Student: The site on bacterial ribonuclease VapC is mostly helical, with nonpolar side chains lying among aspartates and arginines. How can a 94-residue minibinder cover the greasy parts while accommodating both kinds of charge?

The target is: MSVLLDTHVWVWWLTARSPLPARERDALDALAGRRDLCLSAISLWEAQMLHSKARLEIPLALADWLEQAADERMLTVLPLDTAVVLALESLPRSFHGDPADRLIVATARSRRMPLATHDAAIRRSRAVPLWKA

The starting binder is: MKKTAEEVAEDVWEALEEVLKKLGLEEEKPELDSVVESKEEDFFFLLFGVYKGDEVKATVRIFQRNGGFYLIRVESKDLELYREVLKALKEKLS

Modelled complex:
Amino acid sequence: MSVLLDTHVWVWWLTARSPLPARERDALDALAGRRDLCLSAISLWEAQMLHSKARLEIPLALADWLEQAADERMLTVLPLDTAVVLALESLPRSFHGDPADRLIVATARSRRMPLATHDAAIRRSRAVPLWKA
Amino acid sequence: MKKTAEEVAEDVWEALEEVLKKLGLEEEKPELDSVVESKEEDFFFLLFGVYKGDEVKATVRIFQRNGGFYLIRVESKDLELYREVLKALKEKLS
């Protein structure tokens, strides 16, 4: 079963000094090895935004970092397509996430895959099944 | 001629020790922190940390699938350490 990463878990999975528990990191590695790890194209945009605000500290040029971080040999980048946009209609009215969060959750819903996230609001929302390591 | 996860880990260990010695960082030590392997899917991931006491000085992640490809990812705030580790690993694992 494929798993969708949110942006923070994706970045944490890749960085040395992250809050991601070792058990989760190992499980995500296994998913990547099986080609069961997915990323929304919206997360690529969020990484650029974090980098432009100096909130993503990397020793590489952003282009080189993204090429490695979103390497198709590790994960599948899912497009923002019609199915994702229409899935926004099914989000609970109580879910007030920012536009990126809403699109990531909609991506997971449209593909019927669990979301790997540590975001408390997303987890409380019950808007999407949650991945458990 | 396929290297096992264990053989690749030994190569990485040796490369890290060589870089640390070259840079005069002999109080920093590599450790193999994680191995995730599937014989069924024919892949492995390795995670090394380079430590000075409790401080993480660098991390190295290696991914191999189907016996021939290595993805090398190095993270460090020390740019010299970053560059030397990446260079050594690319030489060792190529």

Tutor: We can compare substitutions step by step, each against the parent, meaning the best design so far. All structures and outcomes here are computed, and none has been checked by experiment. In the starting model, the binder meets the target mainly through four strands, with help from loops and a helix.

Student: What does F43->L + F69->Q do to the binder?

Tutor: It is expected to reduce affinity. In the parent, F43 lies against target A30 and G33, and F69 against target R73. The variant cannot be placed reliably, so its contacts offer no explanation.

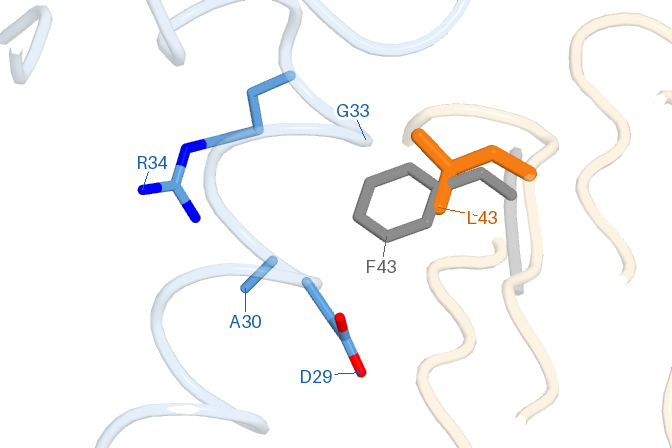
Binder F43->L near target D29, A30, G33 and R34, with the old side chain gray, the new one orange and target residues blue. Dashes in these pictures mark polar contacts in a single prediction; only those that persist from model to model count as bonds in the text.

Student: And V36->R + K77->Y?

Tutor: That comes out behind in the prediction. Binder V36, on the first strand, touches target D26, D29 and A30, while loop residue K77 has no steady partner. Arginine may be too bulky for the valine's place, but the new pose is uncertain and either substitution could be responsible.

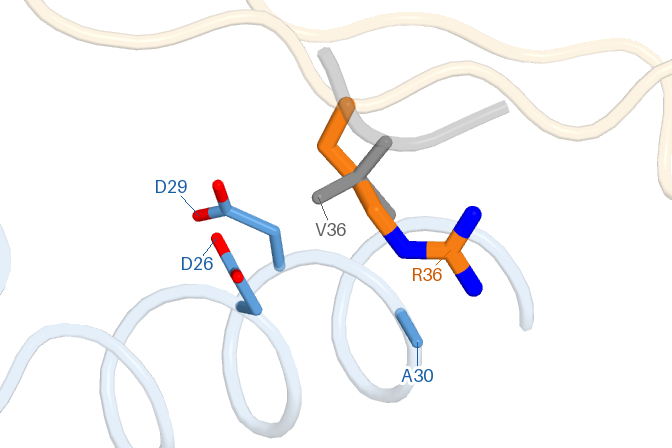
Binder V36->R beside target D26, D29 and A30.

Student: What about E41->F + R65->M?

Tutor: It is less likely to bind, by the model. Binder E41 rests against target R34, and binder R65 hydrogen-bonds to the target backbone at A32, G33 and R73. Methionine cannot donate those bonds, which may matter, though no dependable pose emerges and the phenylalanine could also contribute.

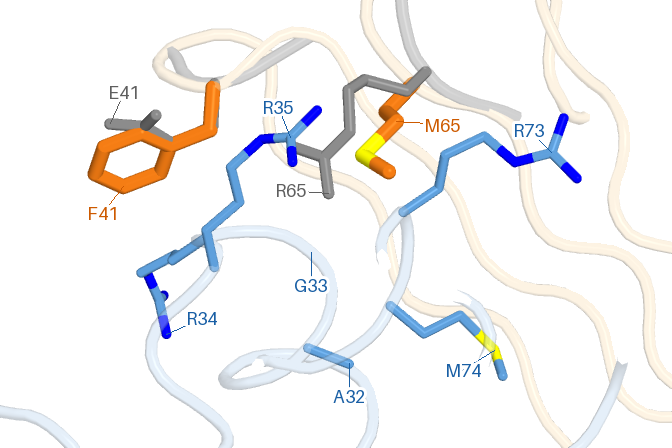
Binder E41->F + R65->M laid onto the parent's pose, near target A32, G33, R34, R35 and R73.

Student: What happens with the binder's R73->F?

Tutor: A large predicted gain. On the fourth strand, the arginine contacts target L14 and W65; phenylalanine keeps both and adds Q68 and A69. This largely nonpolar patch probably suits a ring better than a charge. Binder T59 also gains a hydrogen bond to the backbone of target A16. This variant becomes the parent.

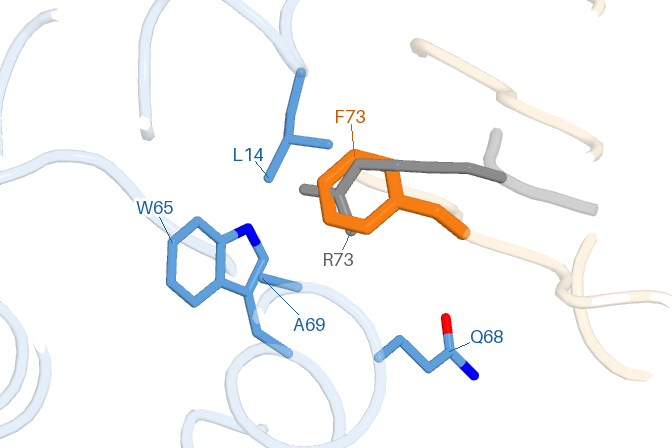
Binder R73->F among target L14, W65, Q68 and A69.

Student: How does L47->P fare?

Tutor: It is predicted to bind more weakly. Leucine touches target R25, whereas proline has no steady contact. Although salt bridges appear elsewhere, binder S34 loses its hydrogen bond to target D26. Proline, lacking a backbone NH, plausibly disturbs the second strand.

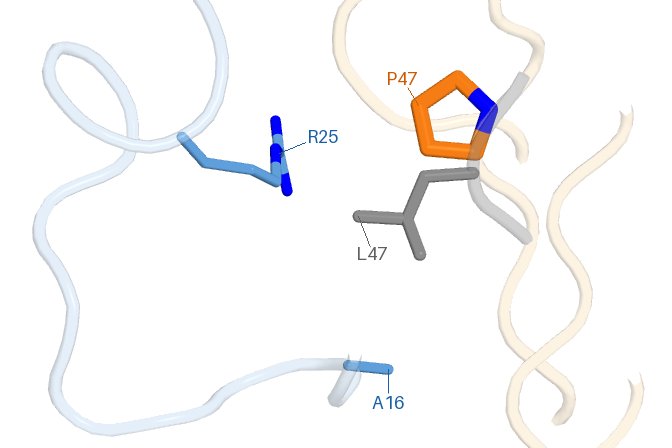
Binder L47->P near target A16 and R25.

Student: And F45->N, on that same strand?

Tutor: A predicted loss. Phenylalanine spans target W13, D29, A32 and M74, while asparagine reaches only D29. The small polar group apparently leaves the nonpolar surface uncovered.

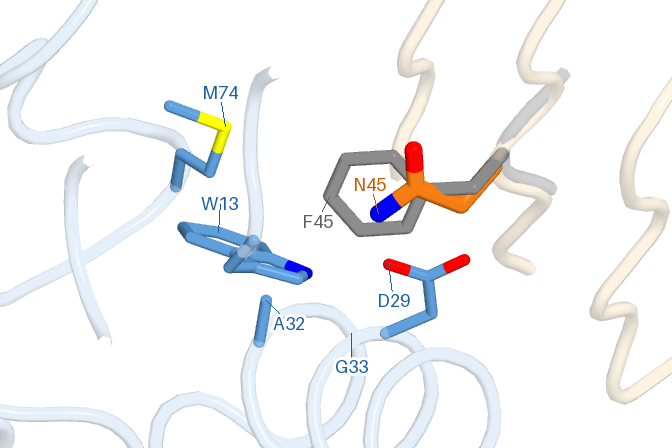
Binder F45->N with target W13, D29, A32 and M74.

Student: What comes of T59->F + F69->K?

Tutor: The pair is expected to enhance affinity and is carried forward. Binder F59 stays against target A16, giving up threonine's hydrogen bond there and its contact with T15. Binder K69 makes a backbone hydrogen bond with target R73 despite their like charges, where F69 only grazes it. Binder E75 also gains a salt bridge to target R17. The credit cannot be divided between the substitutions.

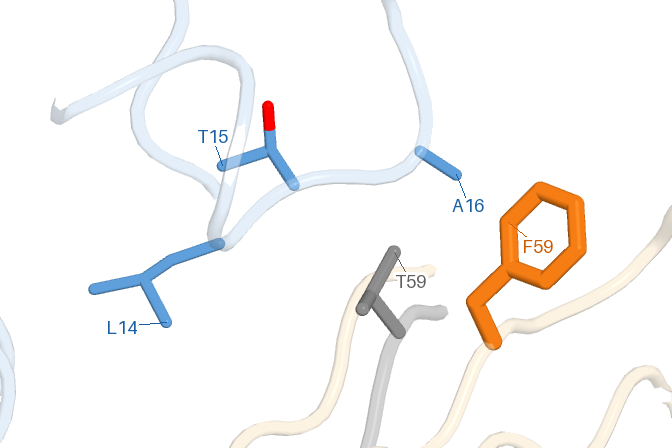
Binder T59->F beside target L14, T15 and A16.

Student: And F45->M + R61->W?

Tutor: It is predicted to bind far more weakly. Binder R61, on the third strand, forms a salt bridge with target D29 and a hydrogen bond to the W13 backbone; tryptophan merely leans on target L14. Methionine loses the phenylalanine's contacts with target W13, D29 and M74, and the binder shifts. Two neighbouring anchors seem to go at once.

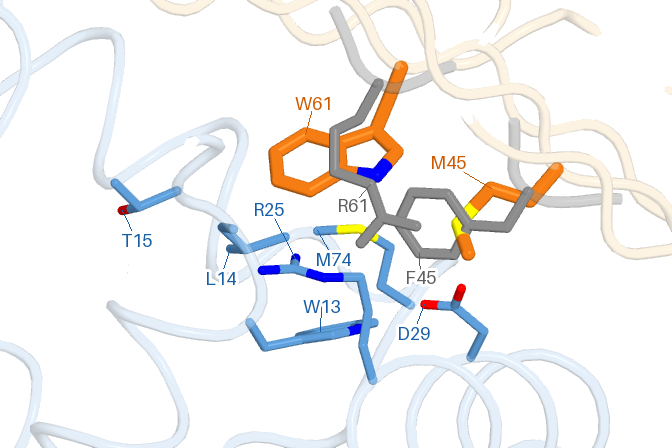
Binder F45->M + R61->W near target W13, L14, D29 and M74.

Student: What does L47->T + E75->D give?

Tutor: A predicted gain, making it the parent. Threonine sits against target R25, which leucine by now only brushes. Aspartate keeps the salt bridge to target R17 and touches T15, but drops the hydrogen bond to A16. Threonine's preference for strands may help, as may the fit of the shorter acid; neither is tested alone.

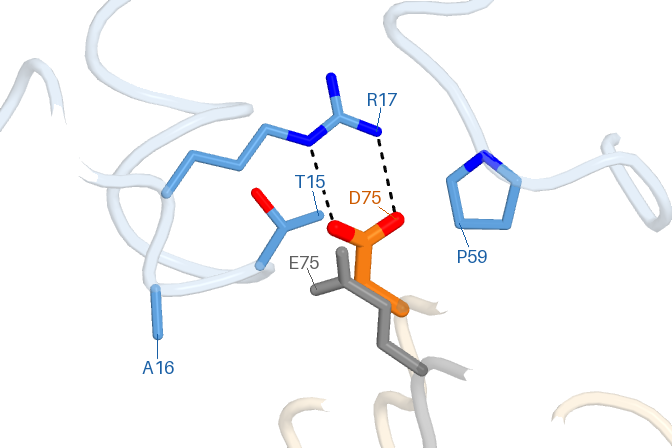
Binder E75->D with target T15, A16 and R17.

Student: How about F43->Q?

Tutor: Predicted binding is about the same, so the parent stays. Both side chains lie over target G33, suggesting that this contact needs no ring.

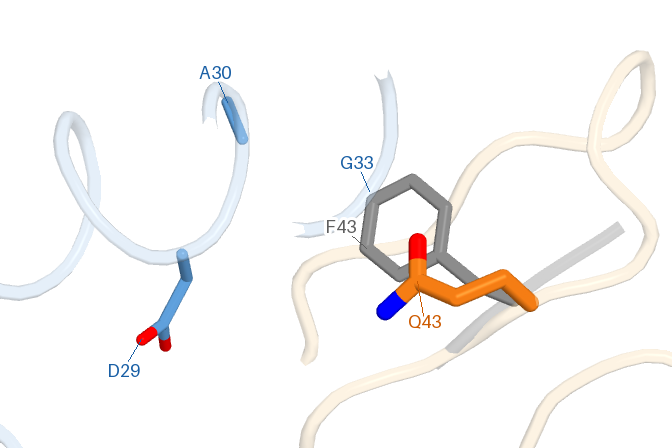
Binder F43->Q near target D29, A30 and G33.

Student: And L71->F + K90->E?

Tutor: The prediction puts it behind. Binder F71 adds target R73 to leucine's contacts with Q68, D71 and M74, while E90 loses lysine's faint touch on target D64. Binder F63, R65 and K69 each lose a contact, so the larger ring may crowd its neighbours, though the charge reversal could matter too.

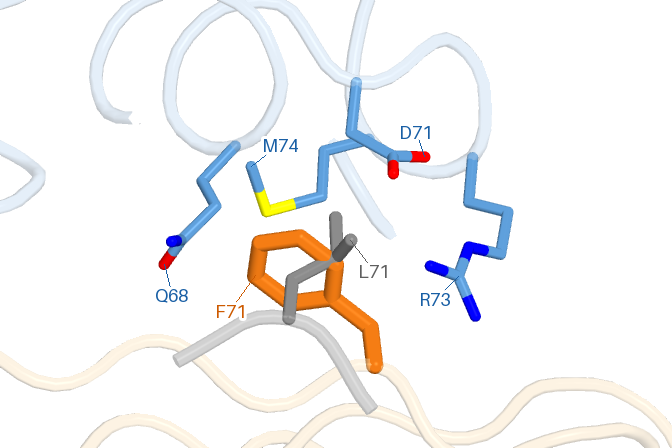
Binder L71->F among target Q68, D71, R73 and M74.

Student: What follows from E41->D + R61->G?

Tutor: A large predicted loss. Aspartate retains the contact with target R34, but glycine loses all that arginine does at target W13, A16, R25 and D29. That points to binder position 61, without isolating it.

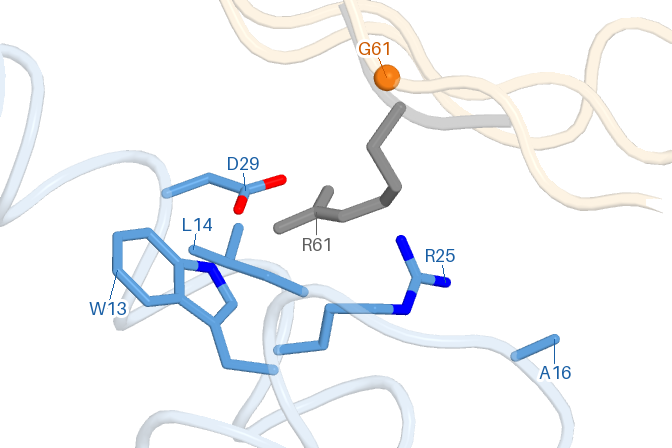
Binder R61->G with target W13, A16, R25 and D29.

Student: And E41->Q?

Tutor: Expected affinity is essentially unchanged, and the substitution is not kept. Glutamine meets target R34 as glutamate does, so the charge appears dispensable.

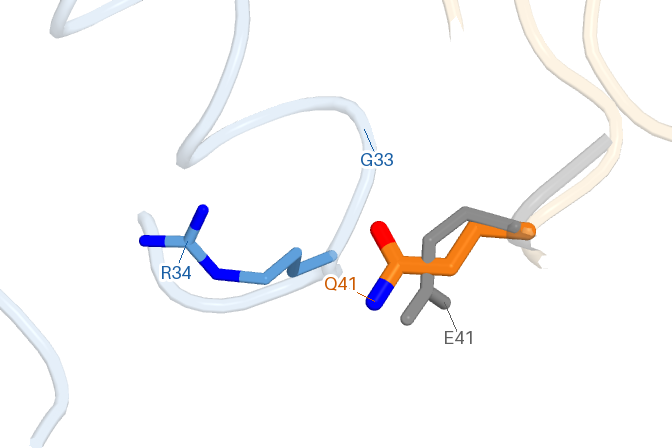
Binder E41->Q beside target G33 and R34.

Student: What about Y82->G, in the binder's second helix?

Tutor: It draws level in the prediction, leaving the parent in place. Most of tyrosine's contact with target P59 disappears, but binder V74 and R83 now reach that proline, and binder L86 meets target L60, perhaps compensating.

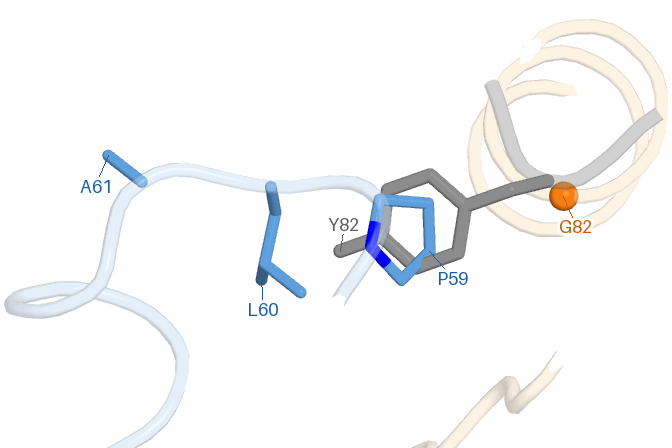
Binder Y82->G near target P59, L60 and A61.

Student: And R65->Q + K90->V?

Tutor: The model shows no clear change, and the parent stands. Glutamine keeps the hydrogen bond to the backbone of target G33, loses those to A32 and R73, and removes a like charge near target R35. These effects may offset each other. Valine loses only the marginal contact with target D64.

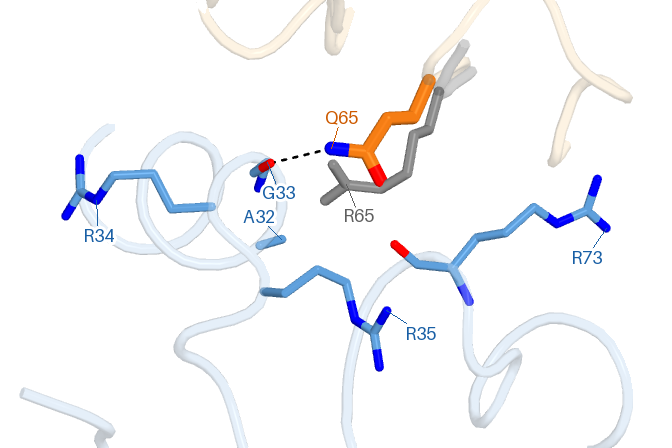
Binder R65->Q with target A32, G33, R35 and R73.

Student: How does F43->R + R61->F fare?

Tutor: It is much less likely to bind, by the model, and its placement is unreliable. In the parent, F43 covers target G33 and R61 pairs with target D29. Phenylalanine could supply neither that salt bridge nor the hydrogen bond to target W13, a plausible cause, although the new arginine may share the blame.

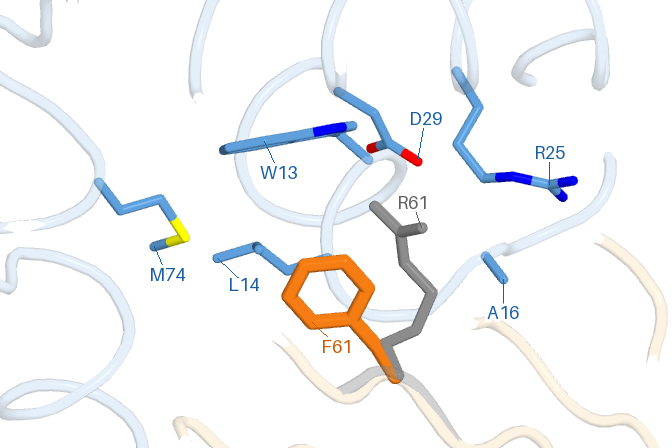
Binder R61->F laid onto the parent's pose, near target W13, A16, R25 and D29.

Student: Which design leads overall?

Tutor: The one carrying L47->T + T59->F + F69->K + R73->F + E75->D. It is predicted to bind far more tightly than the start, with a confidently modelled interface.

Its sequence is: MKKTAEEVAEDVWEALEEVLKKLGLEEEKPELDSVVESKEEDFFFLTFGVYKGDEVKAFVRIFQRNGGKYLIFVDSKDLELYREVLKALKEKLS

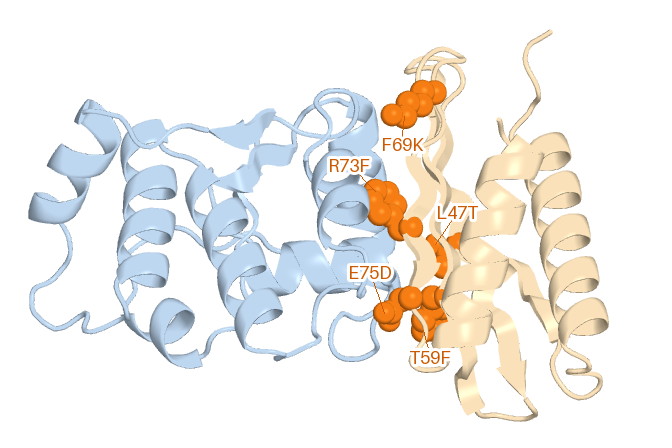
The final complex, with the target pale blue, the binder pale orange and side chains that differ from the start as orange spheres.

Student: So what does this target want from a binder?

Tutor: The predictions favor aromatic rings at binder position 73, against target L14 and A69, and at 45, against target W13 and M74. Single substitutions support both. They also favor arginine at binder 61, pairing with target D29: every replacement falls far behind, though always alongside another substitution.

With less certainty, they favor binder T47, F59 and K69, an aspartate at 75 facing target R17, leucine at 71, valine at 36, and a hydrogen-bond donor at 65. Binder positions 41 and 43 tolerate glutamine, and 82 tolerates glycine. In the binder, the predictions argue against proline in the strand at 47, a small polar residue at 45, arginine at 73, and trading the arginine at 61 for a ring or for glycine.